The target is ribonuclease VapC from Alphaproteobacteria.

Target sequence: MFIDASAFCAVLLGEPERDLLLEQMISASHAYTSAIAVWETVRALSREADREIQQASMMVETLVDAIDAELVAIGMAEQRLAVEAFERFGKGRHPAALNMGDCFAYACARRLNVPLLFKGNDFSRTDIGVVG

Starting nanobody sequence: QVQLQESGGGLVQAGGSLRLSCAASGNISTIVRMGWYRQAPGKERELVAGISGRGRTDYADSVKGRFTISRDNAKNTVYLQMNSLKPEDTAVYYCAVEVFSPKEAGFLDIYWGQGTQVTVSS

This is the structural model for those sequences.
């Protein structure tokens, strides 16, 4: 599975979905994420939980390491797929209203041919495979 | 809120083998890592071996090739097979589990077993 920032945020902010999402992360045969998803999660924790940036970064790194997630590289193939995702599903273009981070999560999941783990409704209005 | 039940320690001659086991019960759905630590007299507690839910293993350099950690996810039980034991392996061995803290979602809590003595005689 590829783990979007929205799923990490739900876990680290203690949202109602925390235990279900964490169980899915731990039990997956392969867990992937990206530097963009990690960065977005750090920023969200800093804002939502009033954390210093370094503490928020440590929290995200602890979760990523604990679930044994692999950070995948983002190169030209992922960039092209992210641009395609924005054209098809982007904010202001489609009801899914994907932002930049969403488009890269979509692109990485497509390139790896794996389902996406997320919270919210954005990706459910796309053609991406979803976890559970 | 995790309970740990250890077994398998004892006295063994150098070159011998022992198998430690540790069963976790209670609130186990948030366990991310299980493992074994040891503490010899006058020394700090050190990691011996750890295993993730996906089966990724870590070993201290001093035990690589001699010790094997394994995990039965259905039983939430971790095992340490200790082969080719040396007198320097003599220590109290502690089972440990790491869970996501219910108080602080981005932090890990660690639960410790009571410890079991392993003594390797020459």

However plausible they seem, the structures and binding effects described here are computed predictions, not measurements.

## Step 1: R54→G and F100→Y

Mutating the binder with R54→G in CDR2 and F100→Y in CDR3 gives a large predicted gain, and this variant becomes the incumbent. R54 hydrogen-bonds to the backbone of target M25, A28 and I67, whereas G54 uses its own backbone to bond with that of target I26. Losing the side chain may let the loop approach more closely.

Y100 keeps phenylalanine's contacts with target L22 and L63 and adds T62 and A66. The pose shifts, bringing binder P102 against target L22 and binder L108 against target A66. This step alone cannot divide the credit between the mutations.

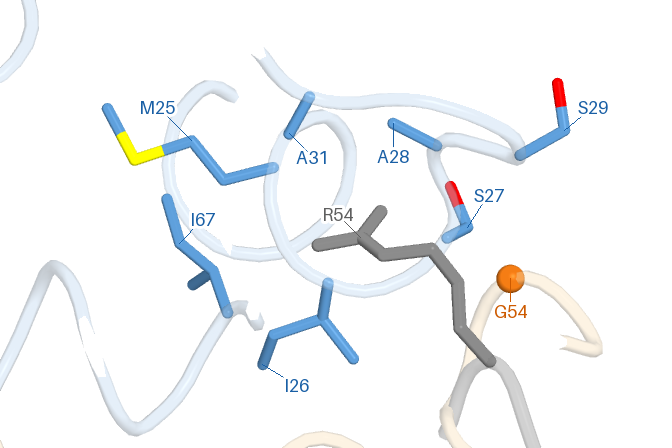
R54→G near target M25, I26, A28 and I67, with the old side chain gray, the new residue orange and target residues blue. Only one of the repeated predictions is pictured each time, with dashes for its possible hydrogen bonds; the text counts only contacts that most of the models share.

## Step 2: V32→T and R56→S

Pairing V32→T in CDR1 with R56→S in CDR2 brings a predicted loss, so neither is kept. Threonine still meets target I26 and A66, but puts a hydroxyl beside nonpolar side chains. R56 touches target S29 and holds D68 through a salt bridge and a hydrogen bond to its backbone; serine offers only a hydrogen bond to D68. Either change could be costly, and a new salt bridge from binder R33 to target D68 does not make up for it.

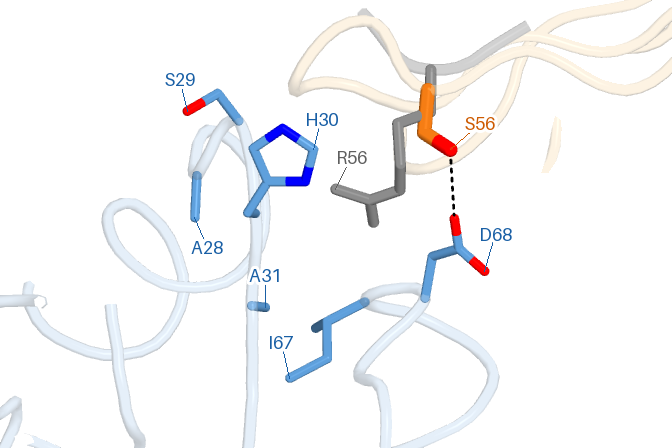
R56→S beside target S29 and D68.

## Step 3: Y100→H

Y100→H produces a large predicted loss. The incumbent's tyrosine lies across L22, T62, L63 and A66, a mostly nonpolar patch on the target's helices. Histidine is smaller and more polar, and may cover it poorly. The variant cannot be placed reliably on the target, so its own contacts are unknown.

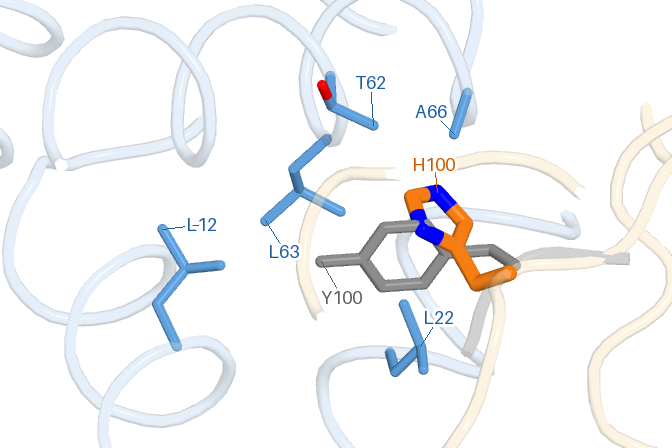
Y100→H laid onto the incumbent's pose, with target L22, T62, L63 and A66.

## Step 4: S29→T and T30→I

The CDR1 mutations S29→T and T30→I together cause a large predicted loss. Both original residues only graze target I26, and the variant has no dependable binding position. Such light contacts do not explain the loss, and neither mutation can be singled out.

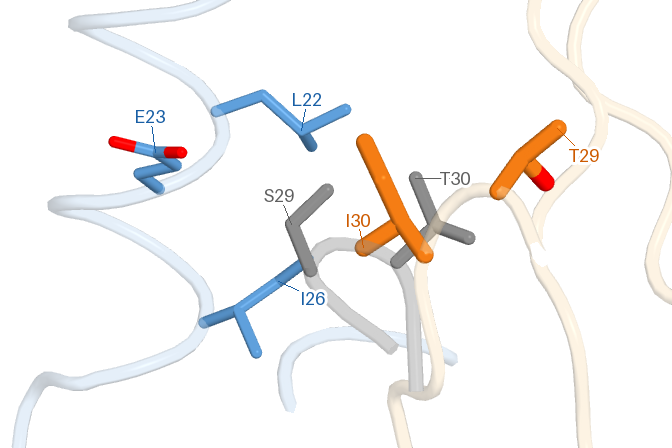
S29→T and T30→I near target L22, E23 and I26.

## Step 5: P102→F

With P102→F in CDR3, predicted binding is essentially unchanged, and the incumbent keeps proline. Both residues rest against target R18 and L22, so the larger ring finds no new partner. Elsewhere, binder L108 loses its contact with target T62.

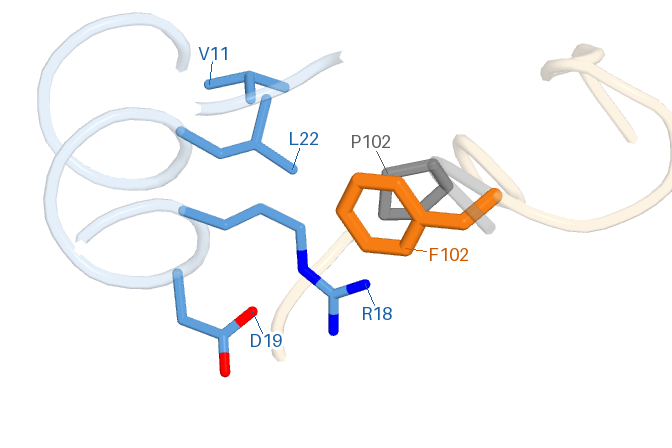
P102→F beside target R18 and L22.

## Step 6: Y100→F

Restoring the starting residue with Y100→F results in a large predicted loss. Phenylalanine retains target L22 and L63 and reaches L12, but gives up T62 and A66, while binder P102 comes away from target L22.

This reversal isolates part of step 1: with G54 present, tyrosine's hydroxyl matters. No hydrogen bond to the target is modelled for it, so it may act by influencing how the ring sits.

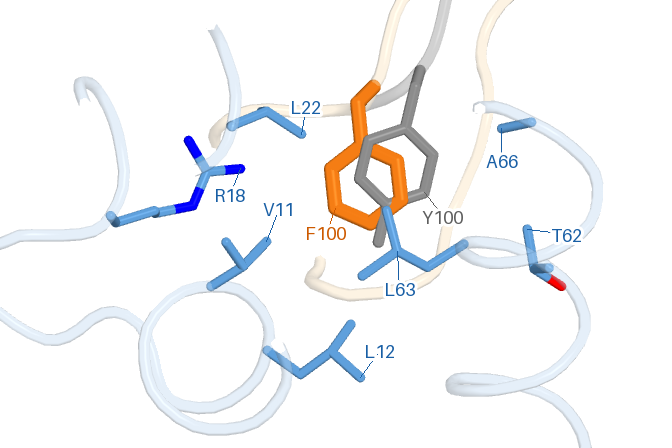
Y100→F among target L12, L22, T62, L63 and A66.

## Step 7: V32→F and R33→I

Combining V32→F and R33→I leads to a large predicted loss. In the incumbent, V32 nestles against target I26 and A66, and R33 forms a salt bridge with target D65 and a hydrogen bond to its backbone. Phenylalanine may crowd the first site, and isoleucine cannot make either polar interaction. With no trustworthy model of this complex, both remain suspects.

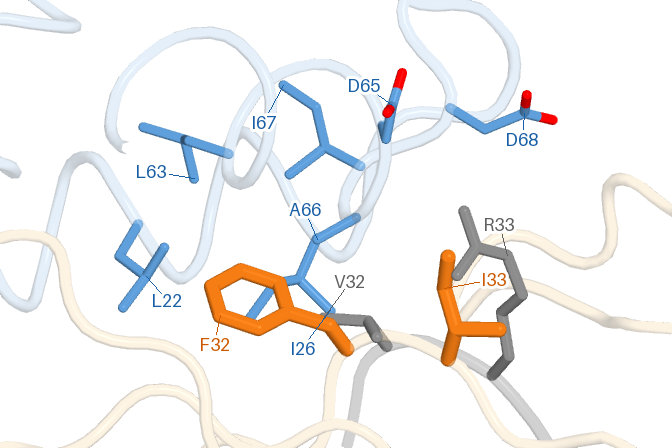
V32→F and R33→I near target I26, D65 and A66.

## Step 8: G53→H and E104→G

G53→H in CDR2 and E104→G in CDR3 yield a large predicted loss, leaving the binder's placement uncertain. G53 skims target I26 and S27, where histidine may lack room. E104 hydrogen-bonds to target R51 through its backbone; glycine could do that too, but may loosen the loop. The two effects cannot be separated here.

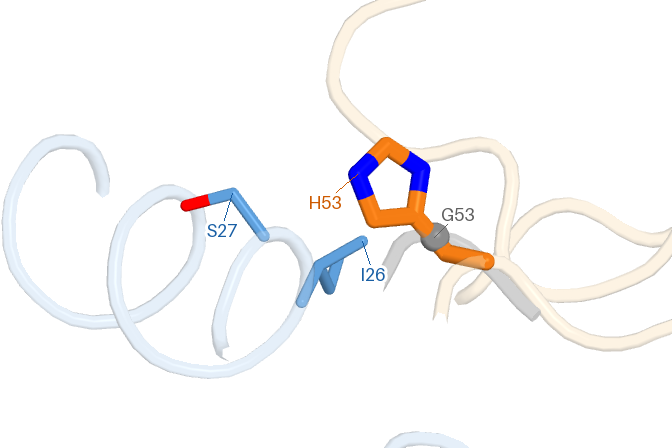
G53→H beside target I26 and S27.

## Step 9: Y100→E

For Y100→E, the result is a large predicted loss, and no reliable complex emerges. Glutamate removes the ring that covers target L22, T62, L63 and A66. It also brings a charge that is probably costly to bury there.

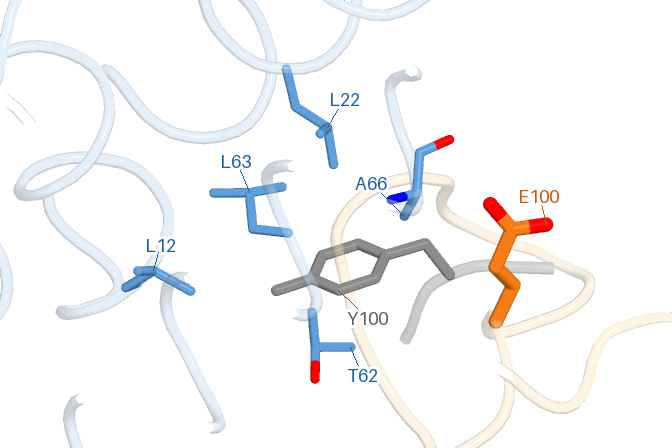
Y100→E with target L22, T62, L63 and A66.

## Step 10: R33→I

On its own, R33→I causes a large predicted loss, so this half of step 7 is damaging even without V32→F. The variant's contacts cannot be assigned with confidence. The likely cause is that a short, nonpolar side chain cannot replace arginine's hold on the carboxylate and backbone of target D65.

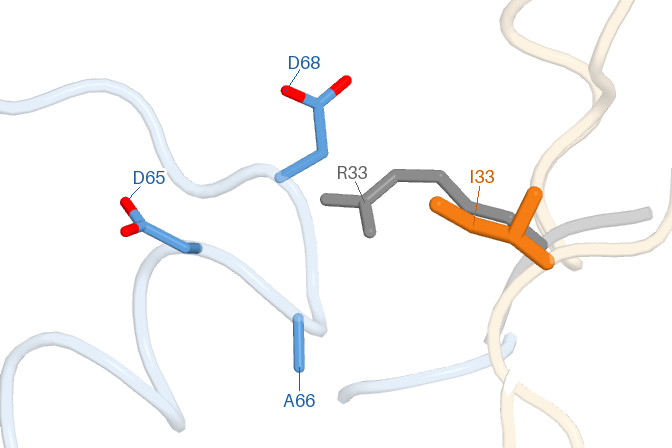
R33→I near target D65, A66 and D68.

## Step 11: V32→L

V32→L gives a large predicted loss and no well-defined binding position. Leucine is nonpolar like valine, but longer and branched farther from the backbone. The site against target I26 and A66 therefore appears to select for shape as well as hydrophobicity.

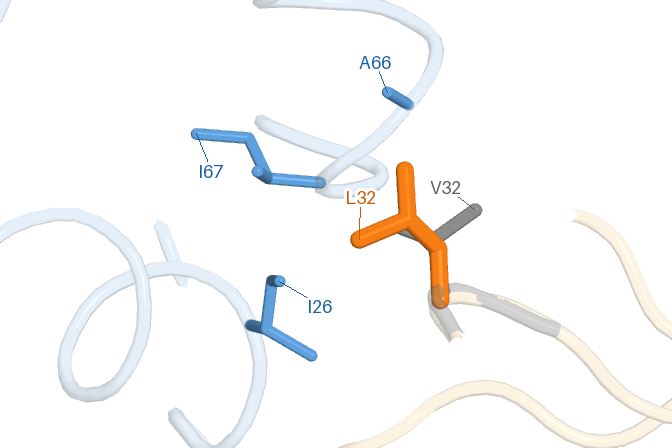
V32→L laid onto the incumbent's pose, with target I26, A66 and I67.

## Step 12: P102→E

P102→E comes out as a predicted loss. Proline lies against target R18 and L22, whereas glutamate only brushes R18 and forms no salt bridge despite its opposite charge. Binder S101 gains a backbone hydrogen bond to target R18, but binder Y100 loses target A66. Since phenylalanine is tolerated at 102, nonpolar contact seems more useful here than charge.

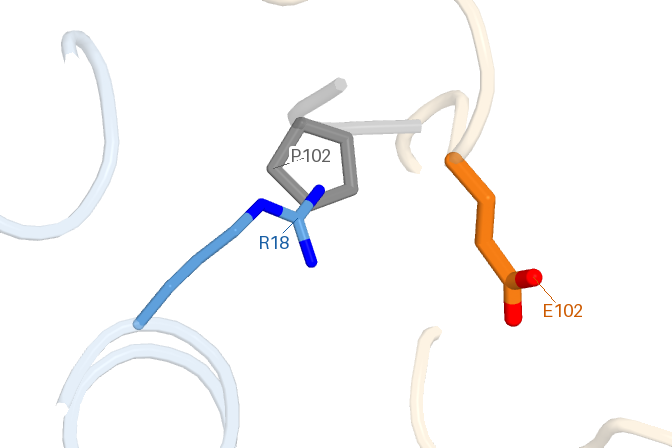
P102→E beside target R18, with the incumbent laid onto the variant's pose.

## Step 13: L108→V

Shortening a CDR3 side chain with L108→V leaves predicted binding about level, and the incumbent retains leucine. L108 contacts target T62 and A66, while valine scarcely reaches A66. That packing apparently contributes little, a reminder that a visible contact need not be an important one.

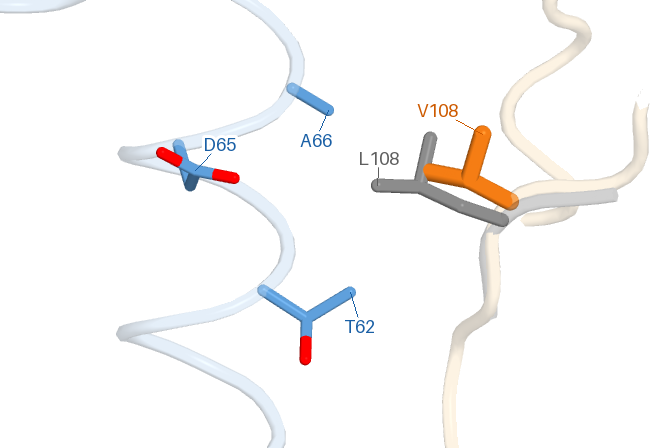
L108→V near target T62, D65 and A66.

## Step 14: G106→A and L108→F

Together, G106→A and L108→F incur a large predicted loss, with no credible placement on the target. G106 lightly touches target T62, which binder L108 also contacts along with target A66. Added bulk may crowd this helix, or the loop may need glycine's backbone freedom; the pair does not tell us which.

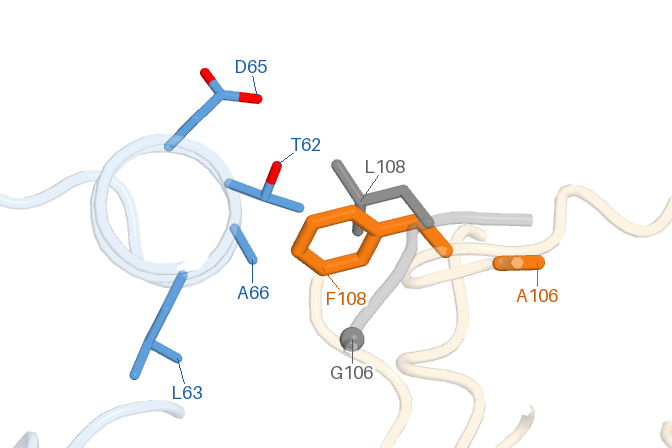
G106→A and L108→F laid onto the incumbent's pose, with target T62, L63, D65 and A66.

## Step 15: Y100→L

Y100→L ends in a large predicted loss, and the variant's contacts are unresolved. Leucine is chemically suited to target L22 and L63, but probably lacks the reach and flat face to span T62 and A66 too. As with phenylalanine, being hydrophobic does not seem sufficient.

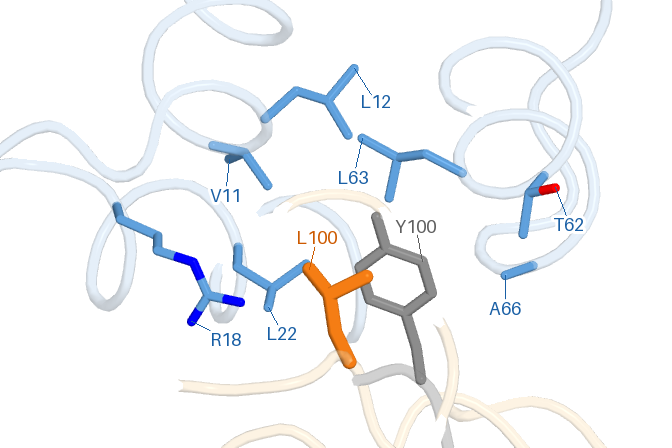
Y100→L among target L22, T62, L63 and A66.

## Step 16: T30→F

T30→F earns a predicted gain and joins G54 and Y100 in the new incumbent. Where threonine only grazes target I26, phenylalanine lies against D19, L22 and I26. The ring probably helps by covering more of this helix, beside the surface already held by binder V32 and Y100. The loss in step 4 thus did not mean that position 30 rejects every larger residue.

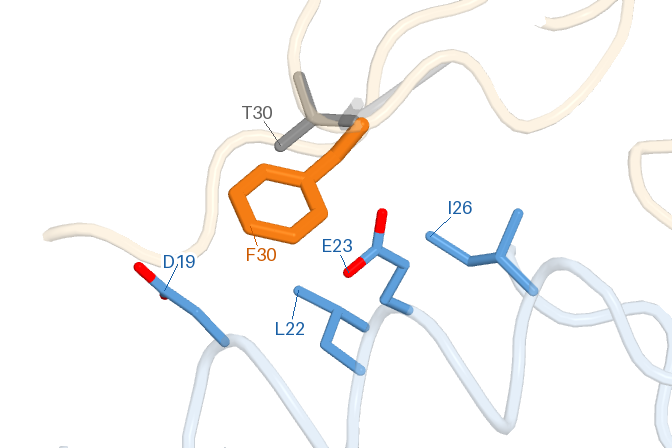
T30→F beside target D19, L22, E23 and I26.

## Step 17: A105→G

A105→G in CDR3 makes no appreciable difference to predicted binding, so alanine stays. Its methyl group rests on target M59, while glycine makes only glancing contact with target R51 and M59. This small patch of packing appears dispensable.

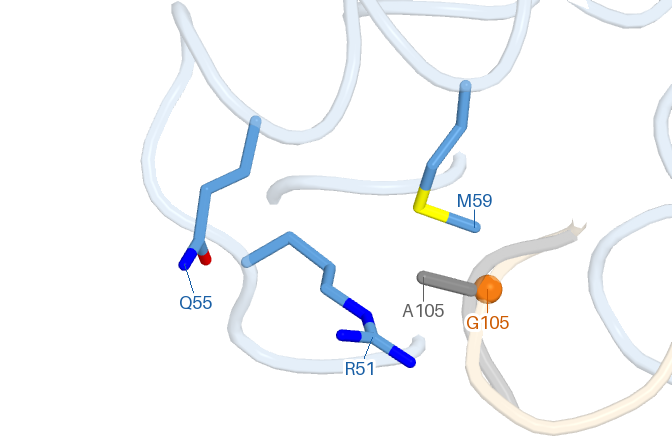
A105→G near target R51, Q55 and M59.

## What the predictions favor

The best design carries T30→F, R54→G and F100→Y. It shows a large predicted gain over the start, and its modelled interface is moderately confident.

Final sequence: QVQLQESGGGLVQAGGSLRLSCAASGNISFIVRMGWYRQAPGKERELVAGISGGGRTDYADSVKGRFTISRDNAKNTVYLQMNSLKPEDTAVYYCAVEVYSPKEAGFLDIYWGQGTQVTVSS

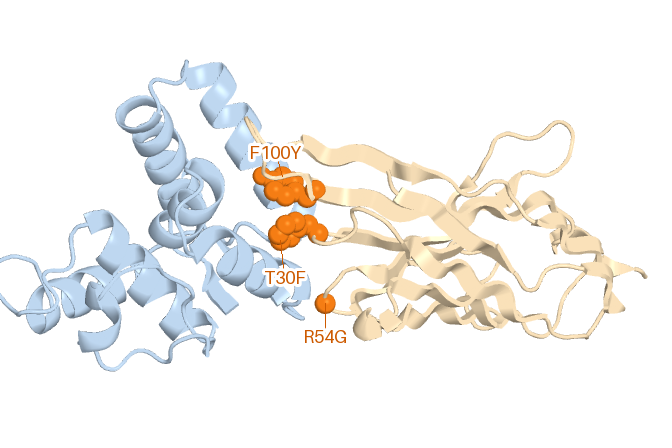
The final complex, with the target pale blue, the binder pale orange and side chains that differ from the start as orange spheres.

The predictions favor a binder that covers the target's helical surface at L22, I26, T62, L63 and A66 with closely fitting side chains. That means tyrosine at binder position 100, compact valine at 32 and phenylalanine at 30. Beside this surface, they favor arginine at binder 33 to pair with target D65, and probably at 56 to pair with target D68. Glycine at binder 54 makes a backbone hydrogen bond with target I26, although neither 54 nor 56 is tested alone.

Other binder positions allow some latitude: proline or phenylalanine at 102, alanine or glycine at 105, and leucine or valine at 108. The changes to avoid are replacing Y100, even with phenylalanine, lengthening V32, making position 33 nonpolar and putting glutamate at 102. Enlarging G53, G106 or L108 also deserves caution, though those predicted losses come only from paired mutations.